The binder covers a largely helical surface of an Ecp2 effector protein domain-containing protein from leotiomyceta, where nonpolar side chains and a tyrosine lie beside positively charged arginines. It is a 70-residue minibinder, and it starts with its first helix laid across this surface.

Target sequence: MHFTLLTLLTTALAISQQVSAAATLERRDDAKCYSGGGKWGNEDQKAEARTKARECCNEIGTVIVPTNTQLKRCVDYSNGKIQFRIKNGFGHDQTLNPVNCSVALNLFVYLCERGGYDDTSKGWRGRADPGEGCDP

Starting binder sequence: MEVEVIQDPKDIEIGDDLQVLIYYLAEMNGYKYKSKEFKEFVKEQKKKVREEFKKSKKNTKTLKFPYKKQ

The predicted pose of the binder on its target:
Amino acid sequence: MHFTLLTLLTTALAISQQVSAAATLERRDDAKCYSGGGKWGNEDQKAEARTKARECCNEIGTVIVPTNTQLKRCVDYSNGKIQFRIKNGFGHDQTLNPVNCSVALNLFVYLCERGGYDDTSKGWRGRADPGEGCDP
Amino acid sequence: MEVEVIQDPKDIEIGDDLQVLIYYLAEMNGYKYKSKEFKEFVKEQKKKVREEFKKSKKNTKTLKFPYKKQ
């Protein structure tokens, strides 16, 4: 498909309109980085982890998630396993889609050396935790 | 309805979610993270977001409150 440039511009503008005021006014001070445990690895392994998050979110697809409900996945990558979790913190049923899912998980790959979590925000609460295994 | 007073557009903070979204879009377009092309894409998208936010501010009813949202 050869619409990448047009898709890029349209997608960026549409998404910025959807989140512009909220993104500008709400800082992610609810998100925490783990201080211990496994690291993502080198930059190639971090890129792999971001791809795994995106693939996980694509497999979930577009679904309505009830309030206070979470979805968990455990995946392999070249440096071990990754526990992904998405929880609805909105206070009402909300639609999860591959884009907002990927953002909520990849926050902790881009910004945290050992992964991280968000248990308190009033929105999508991500967790991305690299290590040797996943919790049940 | 509260209206938060917005500082100079150059000083508008891009929140973490929006920054990560822009990073995601850059990688979906084939720009390798931290490459020159990636950085240029991110800079341009942040500029566009700030411009759209400035337009939205001009279309809102402006009540000059002496307080800010926490």
């Amino acid at each position: 498909m050869h619409f990448t440039l047009l898709t890029l511009l349209t997608t960026a503008l549409a998404i910025s309109q959807q989140v512009s005021a909220a993104a500008t006014l709400e800082r992610r001070d609810d998100a925490k980085c783990y201080s211990g445990g496994g690291k993502w690895g080198n930059e190639d392994q971090k890129a792999e982890a971001r791809t795994k998050a995106r693939e996980c979110c694509n497999e979930i697809g577009t679904v309505i998630v009830p309030t206070n409900t979470q979805l968990k996945r455990c995946v392999d990558y070249s440096n071990g396993k990754i526990q992904f979790r998405i929880k609805n913190g909105f206070g009402h049923d909300q639609t999860l889609n591959p884009v907002n899912c990927s953002v909520a998980l990849n926050l902790f790959v881009y910004l945290c050396e050992r992964g991280g979590y968000d248990d308190t925000s009033k929105g999508w609460r991500g967790r991305a935790d690299p290590g040797e295994g996943c919790d049940p | 309805m509260e209206v938060e007073v917005i500082q100079d557009p150059k000083d508008i903070e891009i929140g973490d979610d929006l920054q990560v979204l822009i990073y995601y879009l850059a990688e979906m377009n084939g720009y390798k993270y931290k490459s020159k092309e990636f950085k240029e894409f991110v800079k341009e998208q942040k500029k566009k977001v700030r411009e759209e936010f400035k337009k939205s501010k001009k279309n809102t009813k402006t009540l000059k409150f002496p307080y800010k949202k926490q």

All structures, and all verdicts on whether a mutation helps, harms or preserves binding, are computed rather than measured. Each trial mutates the baseline, meaning the best design so far, and is compared with it.

## Trial 1: Position 16

What happens on changing aspartate 16 to leucine in the binder's first helix?

Prediction: The mutation is expected to be tolerated, and the baseline stays. Asp16 rests against the target's Leu111, whereas Leu16 meets its Leu107 in a shifted pose. Leucine suits this nonpolar patch, but binder Glu13 loses its salt bridge to target Arg27, so gains and losses may cancel.

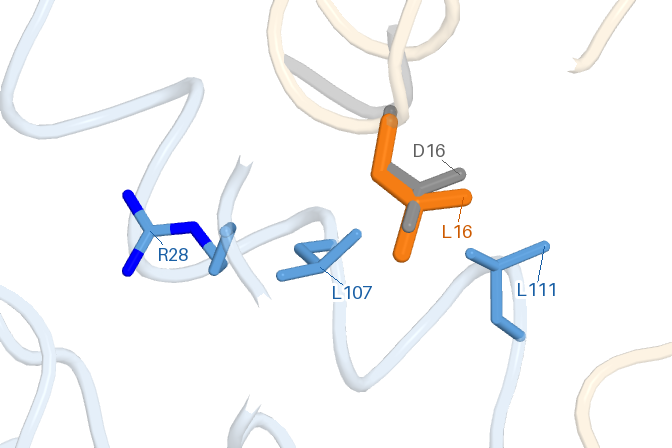
Aspartate 16 to leucine near target Arg28, Leu107 and Leu111, with the old side chain gray, the new one orange and target residues blue. Throughout, dashed lines are the polar contacts of just the one model drawn; the text goes by what most predictions agree on, which may be fewer bonds.

## Trial 2: Position 27

What follows from mutating glutamate 27 to methionine, further along that helix?

Prediction: This is predicted to be severely damaging. Glu27 forms a salt bridge with the target's Arg50 and a hydrogen bond with its Tyr110. Methionine has similar reach but no charge, which may be why the variant cannot be placed reliably on the target.

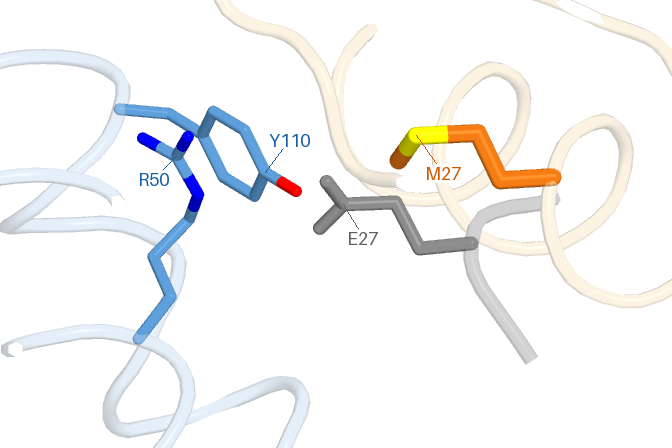
Glutamate 27 to methionine, with target Arg50 and Tyr110.

## Trial 3: Position 24

How does the binder fare with tyrosine 24 to isoleucine, in the first helix?

Prediction: The mutation is predicted to be advantageous, and Ile24 enters the baseline. Tyr24 lies against target Arg54, Val99 and Ser102, while Ile24 sits on Ser102, Val103 and Asn106. The pose shifts, and binder Lys34 gives up its salt bridge to target Glu43. A compact, branched side chain may fit this target helix more snugly than a long aromatic one.

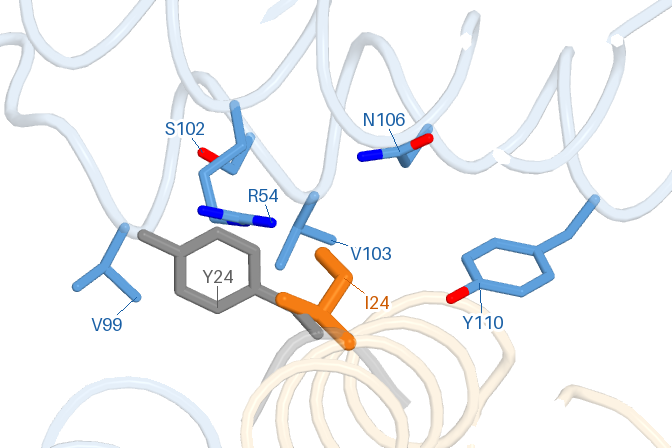
Tyrosine 24 to isoleucine, with target Arg54, Val99, Ser102, Val103, Asn106 and Tyr110.

## Trial 4: Positions 18, 20 and 21

What do leucine 18 to serine, valine 20 to tyrosine and leucine 21 to phenylalanine do together in the first helix?

Prediction: The set is predicted to be highly damaging, leaving no dependable pose. In the baseline, Leu18 grazes target Thr24, Val20 nestles among target Val103, Asn106, Leu107 and Tyr110, and Leu21 touches Val103. Aromatic rings may crowd this surface, and serine removes nonpolar bulk, but no single mutation can be blamed.

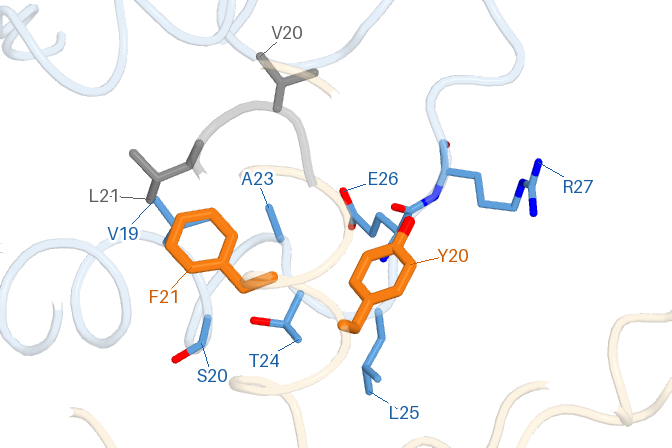
Valine 20 to tyrosine and leucine 21 to phenylalanine, overlaid on the earlier pose, with target Val19, Ser20 and Ala23 through Arg27.

## Trial 5: Position 23

What is the effect of tyrosine 23 to lysine in the same helix?

Prediction: A plainly damaging effect is predicted. Like Tyr23, Lys23 leans on the target's Tyr110 and hydrogen-bonds to it through the backbone, although the pose shifts. The contacts alone do not explain the loss, but a flat ring may be a better partner for Tyr110 than a flexible, charged chain.

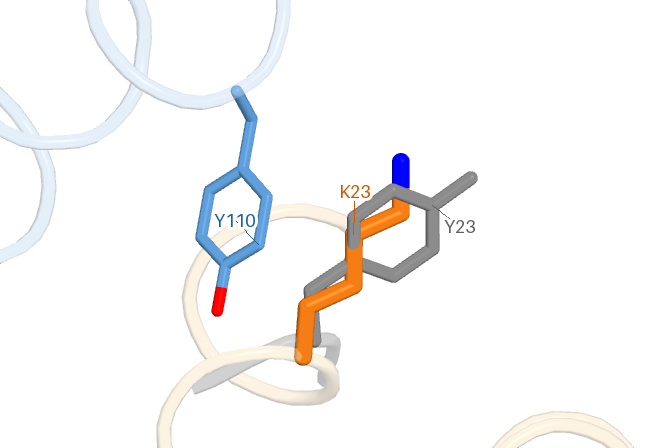
Tyrosine 23 to lysine, beside target Tyr110.

## Trial 6: Position 27

How does glutamate 27 to histidine affect the design?

Prediction: It is predicted to be severely damaging, and the binder's placement becomes uncertain. Histidine can form hydrogen bonds, but it lacks the negative charge that Glu27 presents to target Arg50 next to Tyr110. Polarity alone appears insufficient.

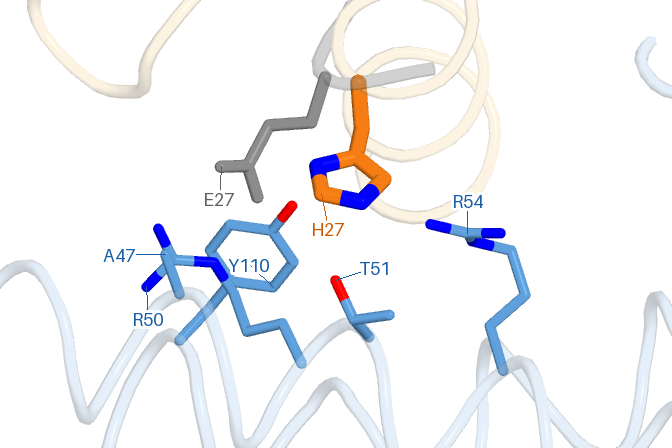
Glutamate 27 to histidine, overlaid on the earlier pose, with target Ala47, Arg50, Thr51, Arg54 and Tyr110.

## Trial 7: Position 16

What does aspartate 16 to leucine do now that the binder carries Ile24?

Prediction: The mutation is predicted to be tolerated and is not kept. Here Asp16 hydrogen-bonds to the backbone of target Arg28, while Leu16, in a different pose, contacts target Leu107 and Leu111. The polar and nonpolar arrangements seem about equally useful.

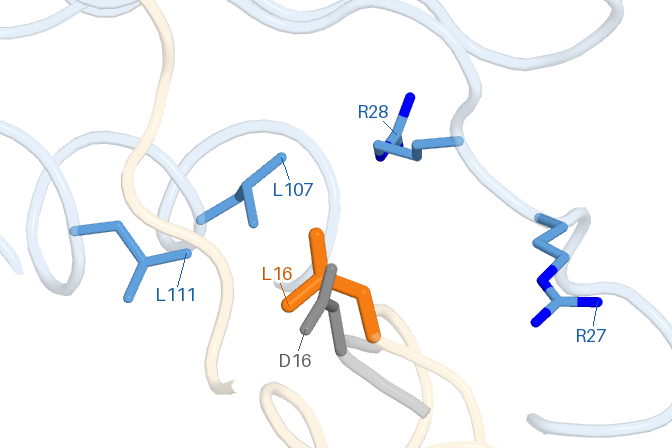
Aspartate 16 to leucine, with target Arg27, Arg28, Leu107 and Leu111.

## Trial 8: Position 61

What comes of lysine 61 to valine, in the binder's second strand?

Prediction: This is predicted to be advantageous, so Val61 joins the baseline. Neither residue touches the target consistently. As the pose shifts, binder Leu18 gains contact with target Leu25, and binder Val20 leaves target Val103. Valine is common in strands and may steady the binder's fold, an indirect effect that the contacts cannot confirm.

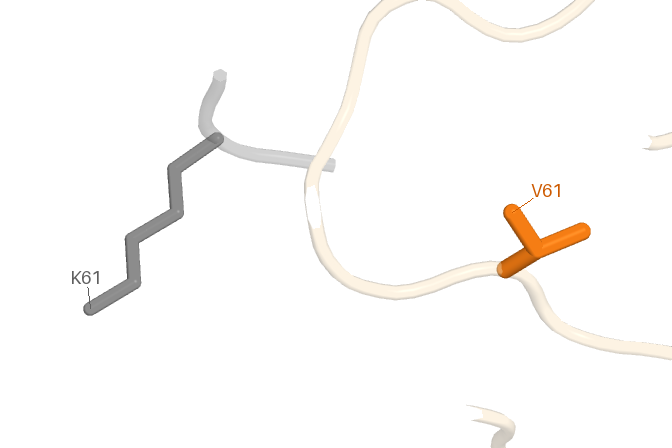
Lysine 61 to valine, with the old binder overlaid on the new pose and no target residue near enough to draw.

## Trial 9: Position 16

With Val61 also in place, how does aspartate 16 to leucine fare?

Prediction: The model again finds it tolerated, and Asp16 remains. Leu16 keeps the aspartate's contact with target Leu111 and adds Leu107, while binder Val20 trades target Leu111 for Val103. The nonpolar packing seems to be rearranged without net benefit.

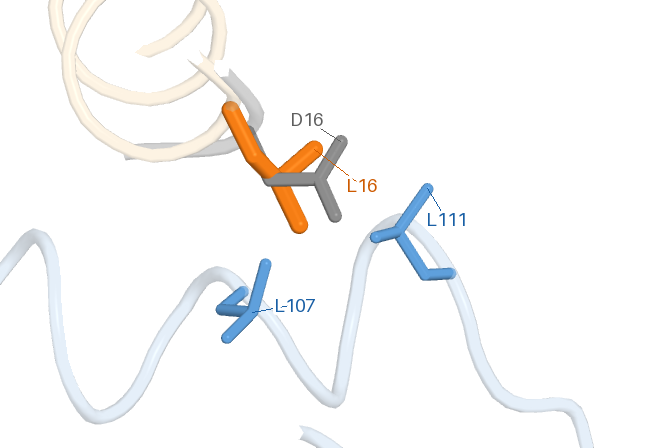
Aspartate 16 to leucine, beside target Leu107 and Leu111.

## Trial 10: Position 33

What happens with tyrosine 33 to valine, in the loop after the binder's first helix?

Prediction: The change is predicted to be tolerated, leaving the baseline as it is. Tyr33 lies against target Arg50 and Tyr110, whereas the shorter Val33 only brushes these and Glu43. Binder Ile24 now reaches Tyr110 and binder Glu27 presses closer to Arg50, which may compensate.

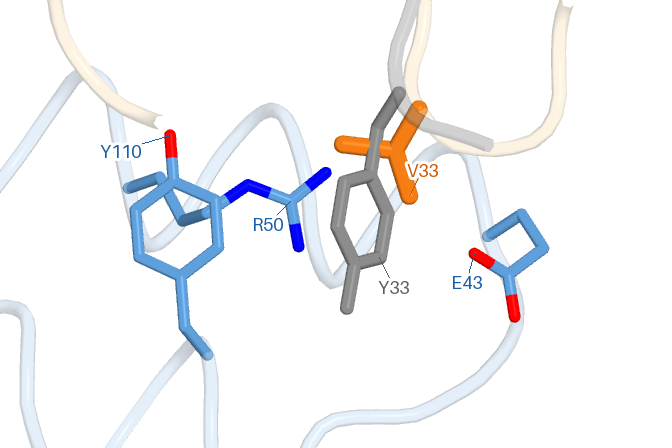
Tyrosine 33 to valine, with target Glu43, Arg50 and Tyr110.

## Trial 11: Position 27

What results from glutamate 27 to tyrosine?

Prediction: The result is predicted to be very damaging, with no trustworthy pose. Tyrosine has a hydroxyl group, but it is bulky and neutral, and probably cannot replace the carboxylate that links target Arg50 and Tyr110.

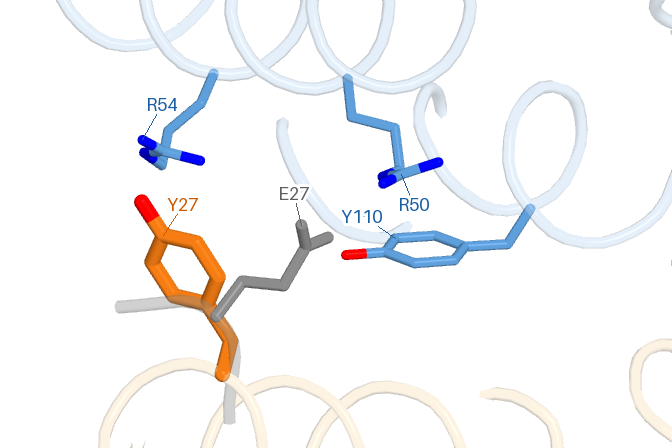
Glutamate 27 to tyrosine, overlaid on the earlier pose, with target Arg50, Arg54 and Tyr110.

## Trial 12: Positions 16, 23 and 59

How do aspartate 16 to leucine, tyrosine 23 to lysine and asparagine 59 to aspartate act in combination?

Prediction: Together they are predicted to be severely damaging. Binder position 16 still touches target Leu111, Lys23 stays on target Tyr110 and adds a backbone hydrogen bond, and loop position 59 has no lasting target contact either way. These contacts do not account for the drop. Lys23 is a suspect after trial 5, but Asp59 is untested alone.

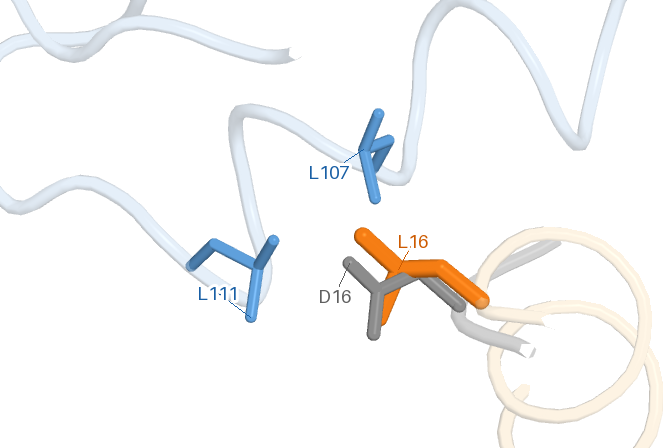
Aspartate 16 to leucine, with target Leu107 and Leu111.

## Trial 13: Position 4

What does glutamate 4 to valine do in the binder's first strand?

Prediction: It is predicted to be tolerated and is not carried forward. Val4 loses the glutamate's packing against target Thr24 but retains its backbone hydrogen bonds to target Ala23 and Leu25. This pairing uses main-chain atoms, which likely explains why the side chain can change.

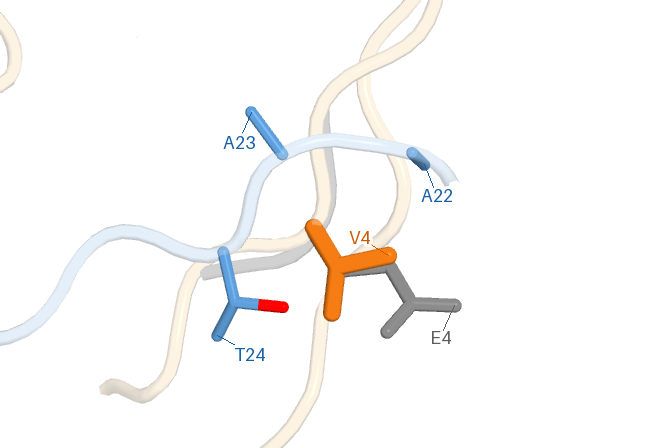
Glutamate 4 to valine, with target Ala22, Ala23 and Thr24.

## Trial 14: Position 27

What is the outcome of glutamate 27 to leucine?

Prediction: Leucine is predicted to be severely damaging, and the binder finds no reliable placement. Leucine suits a helix, but it can neither pair with the charge of target Arg50 nor hydrogen-bond to target Tyr110. Like methionine, histidine and tyrosine, it lacks the acidic group that this site appears to need.

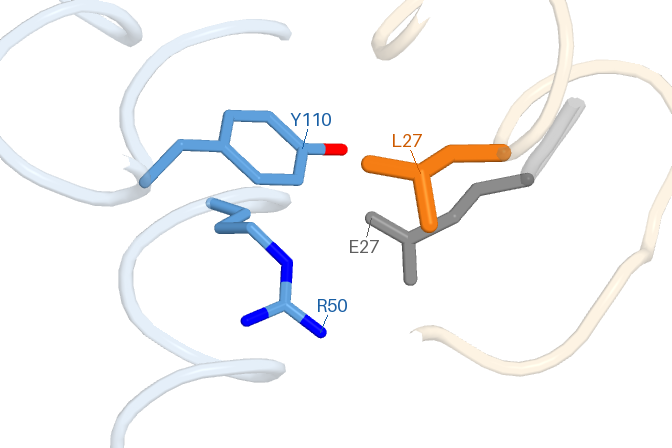
Glutamate 27 to leucine, overlaid on the earlier pose, with target Arg50 and Tyr110.

## Trial 15: Positions 18, 27 and 33

What follows from combining leucine 18 to phenylalanine, glutamate 27 to aspartate and tyrosine 33 to histidine?

Prediction: The combination is predicted to be highly damaging, although each new residue keeps its predecessor's partners: target Leu25 for Phe18, and target Arg50 and Tyr110 for Asp27 and His33. The pose shifts, separating binder Ile6 from target Thr24 and Leu25, and binder Asp11 from target Arg27, while other contacts form. The shorter aspartate might pull the helix out of position, but its share cannot be isolated.

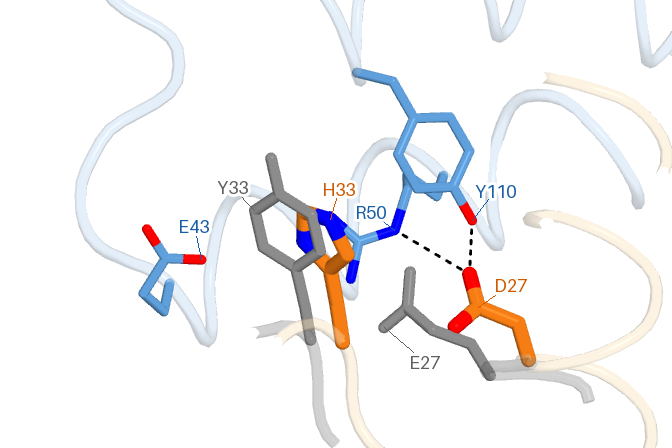
Tyrosine 33 to histidine and glutamate 27 to aspartate, with target Glu43, Arg50 and Tyr110.

## Trial 16: Positions 1, 13 and 15

How does the binder respond to methionine 1 to arginine, glutamate 13 to valine and glycine 15 to methionine?

Prediction: These mutations are predicted to be plainly damaging as a group. Met1, in the first strand, grazes target Val99, and the loop residues Glu13 and Gly15 graze target Arg27. The pose changes, and none of the replacements holds a contact. Losing a flexible glycine or adding positive charge near the target's arginines could contribute, but the cause is unresolved.

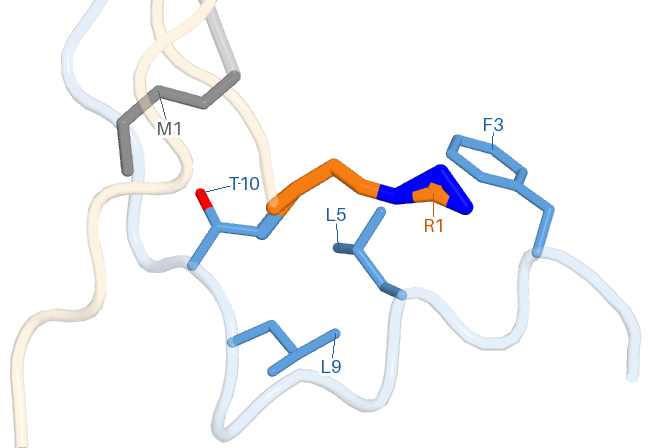
Methionine 1 to arginine, with the old binder overlaid on the new pose, near target Phe3, Leu5, Leu9 and Thr10.

## Trial 17: Position 2

What is the effect of glutamate 2 to phenylalanine in the first strand?

Prediction: The mutation is predicted to be clearly damaging. Glu2 only skims target Ala22, and in a shifted pose Phe2 skims target Ser16, Gln17 and Gln18. The ring may find little to bury itself against among these polar residues, though such light contacts are weak evidence.

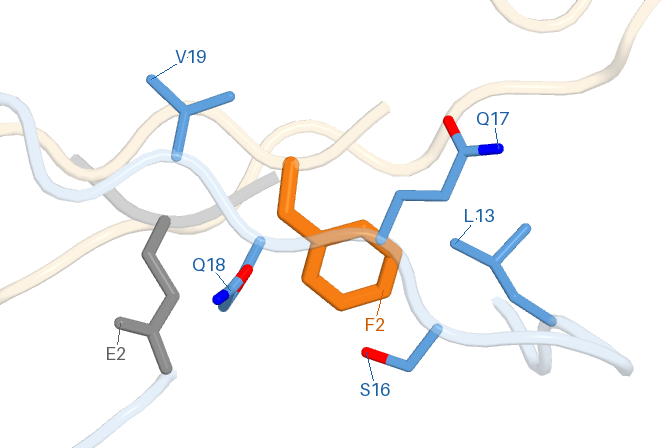
Glutamate 2 to phenylalanine, with the old binder overlaid on the new pose, near target Leu13, Ser16, Gln17, Gln18 and Val19.

## Trial 18: Positions 11, 26 and 62

What do aspartate 11 to serine, alanine 26 to glycine and threonine 62 to isoleucine do together?

Prediction: The set is predicted to be advantageous and becomes the baseline. Ser11, in a loop, gives up the aspartate's salt bridge to target Arg27. Position 26 in the first helix and position 62 in the second strand have no steady target contact before or after. The contacts do not explain the gain, and no mutation can be credited individually.

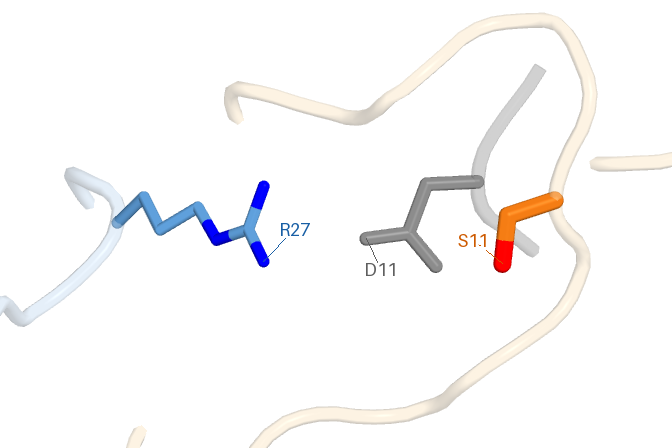
Aspartate 11 to serine, with target Arg27.

## What the predictions favor

The best design comes from trial 18 and carries Ser11, Ile24, Gly26, Val61 and Ile62. It is predicted to bind far better than the starting design, with a confidently modelled interface.

Final binder sequence: MEVEVIQDPKSIEIGDDLQVLIYILGEMNGYKYKSKEFKEFVKEQKKKVREEFKKSKKNTVILKFPYKKQ

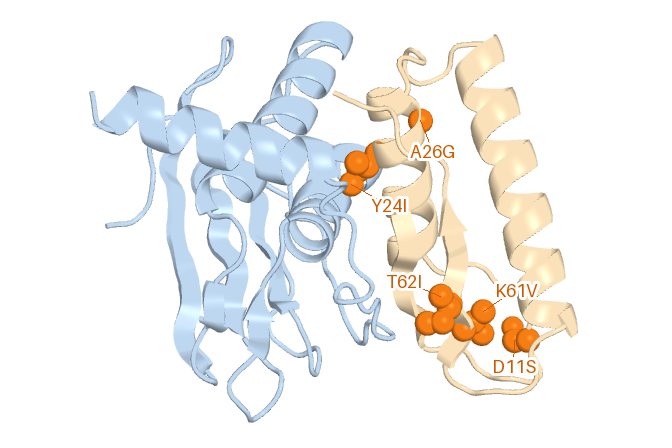
The whole final complex, with the target pale blue, the binder pale orange and side chains that differ from the start as orange spheres.

The predictions most strongly favor glutamate at binder position 27, facing target Arg50 and Tyr110. They also favor compact nonpolar side chains along the same helix: binder Val20, Leu21 and Ile24 cover the target's surface from Ser102 to Leu111, with isoleucine preferred to tyrosine at 24. Tyrosine is preferred to lysine at binder position 23, beside target Tyr110.

In the final model, the binder's first strand pairs with the backbone of target Ala23 and Leu25 through Glu4 and Ile6. Binder Val3, Val5 and Leu18 gather around target Leu25, and binder Asp17 forms a salt bridge with target Arg28. Binder positions 4, 16 and 33 accept the aliphatic replacements tried, and valine at 61 is favored away from the interface.

The predictions argue against removing the negative charge at binder position 27, placing lysine at 23 or placing phenylalanine at 2. Aromatic bulk at 20 and 21 and aspartate at 27 also call for caution, although they appear only in combinations.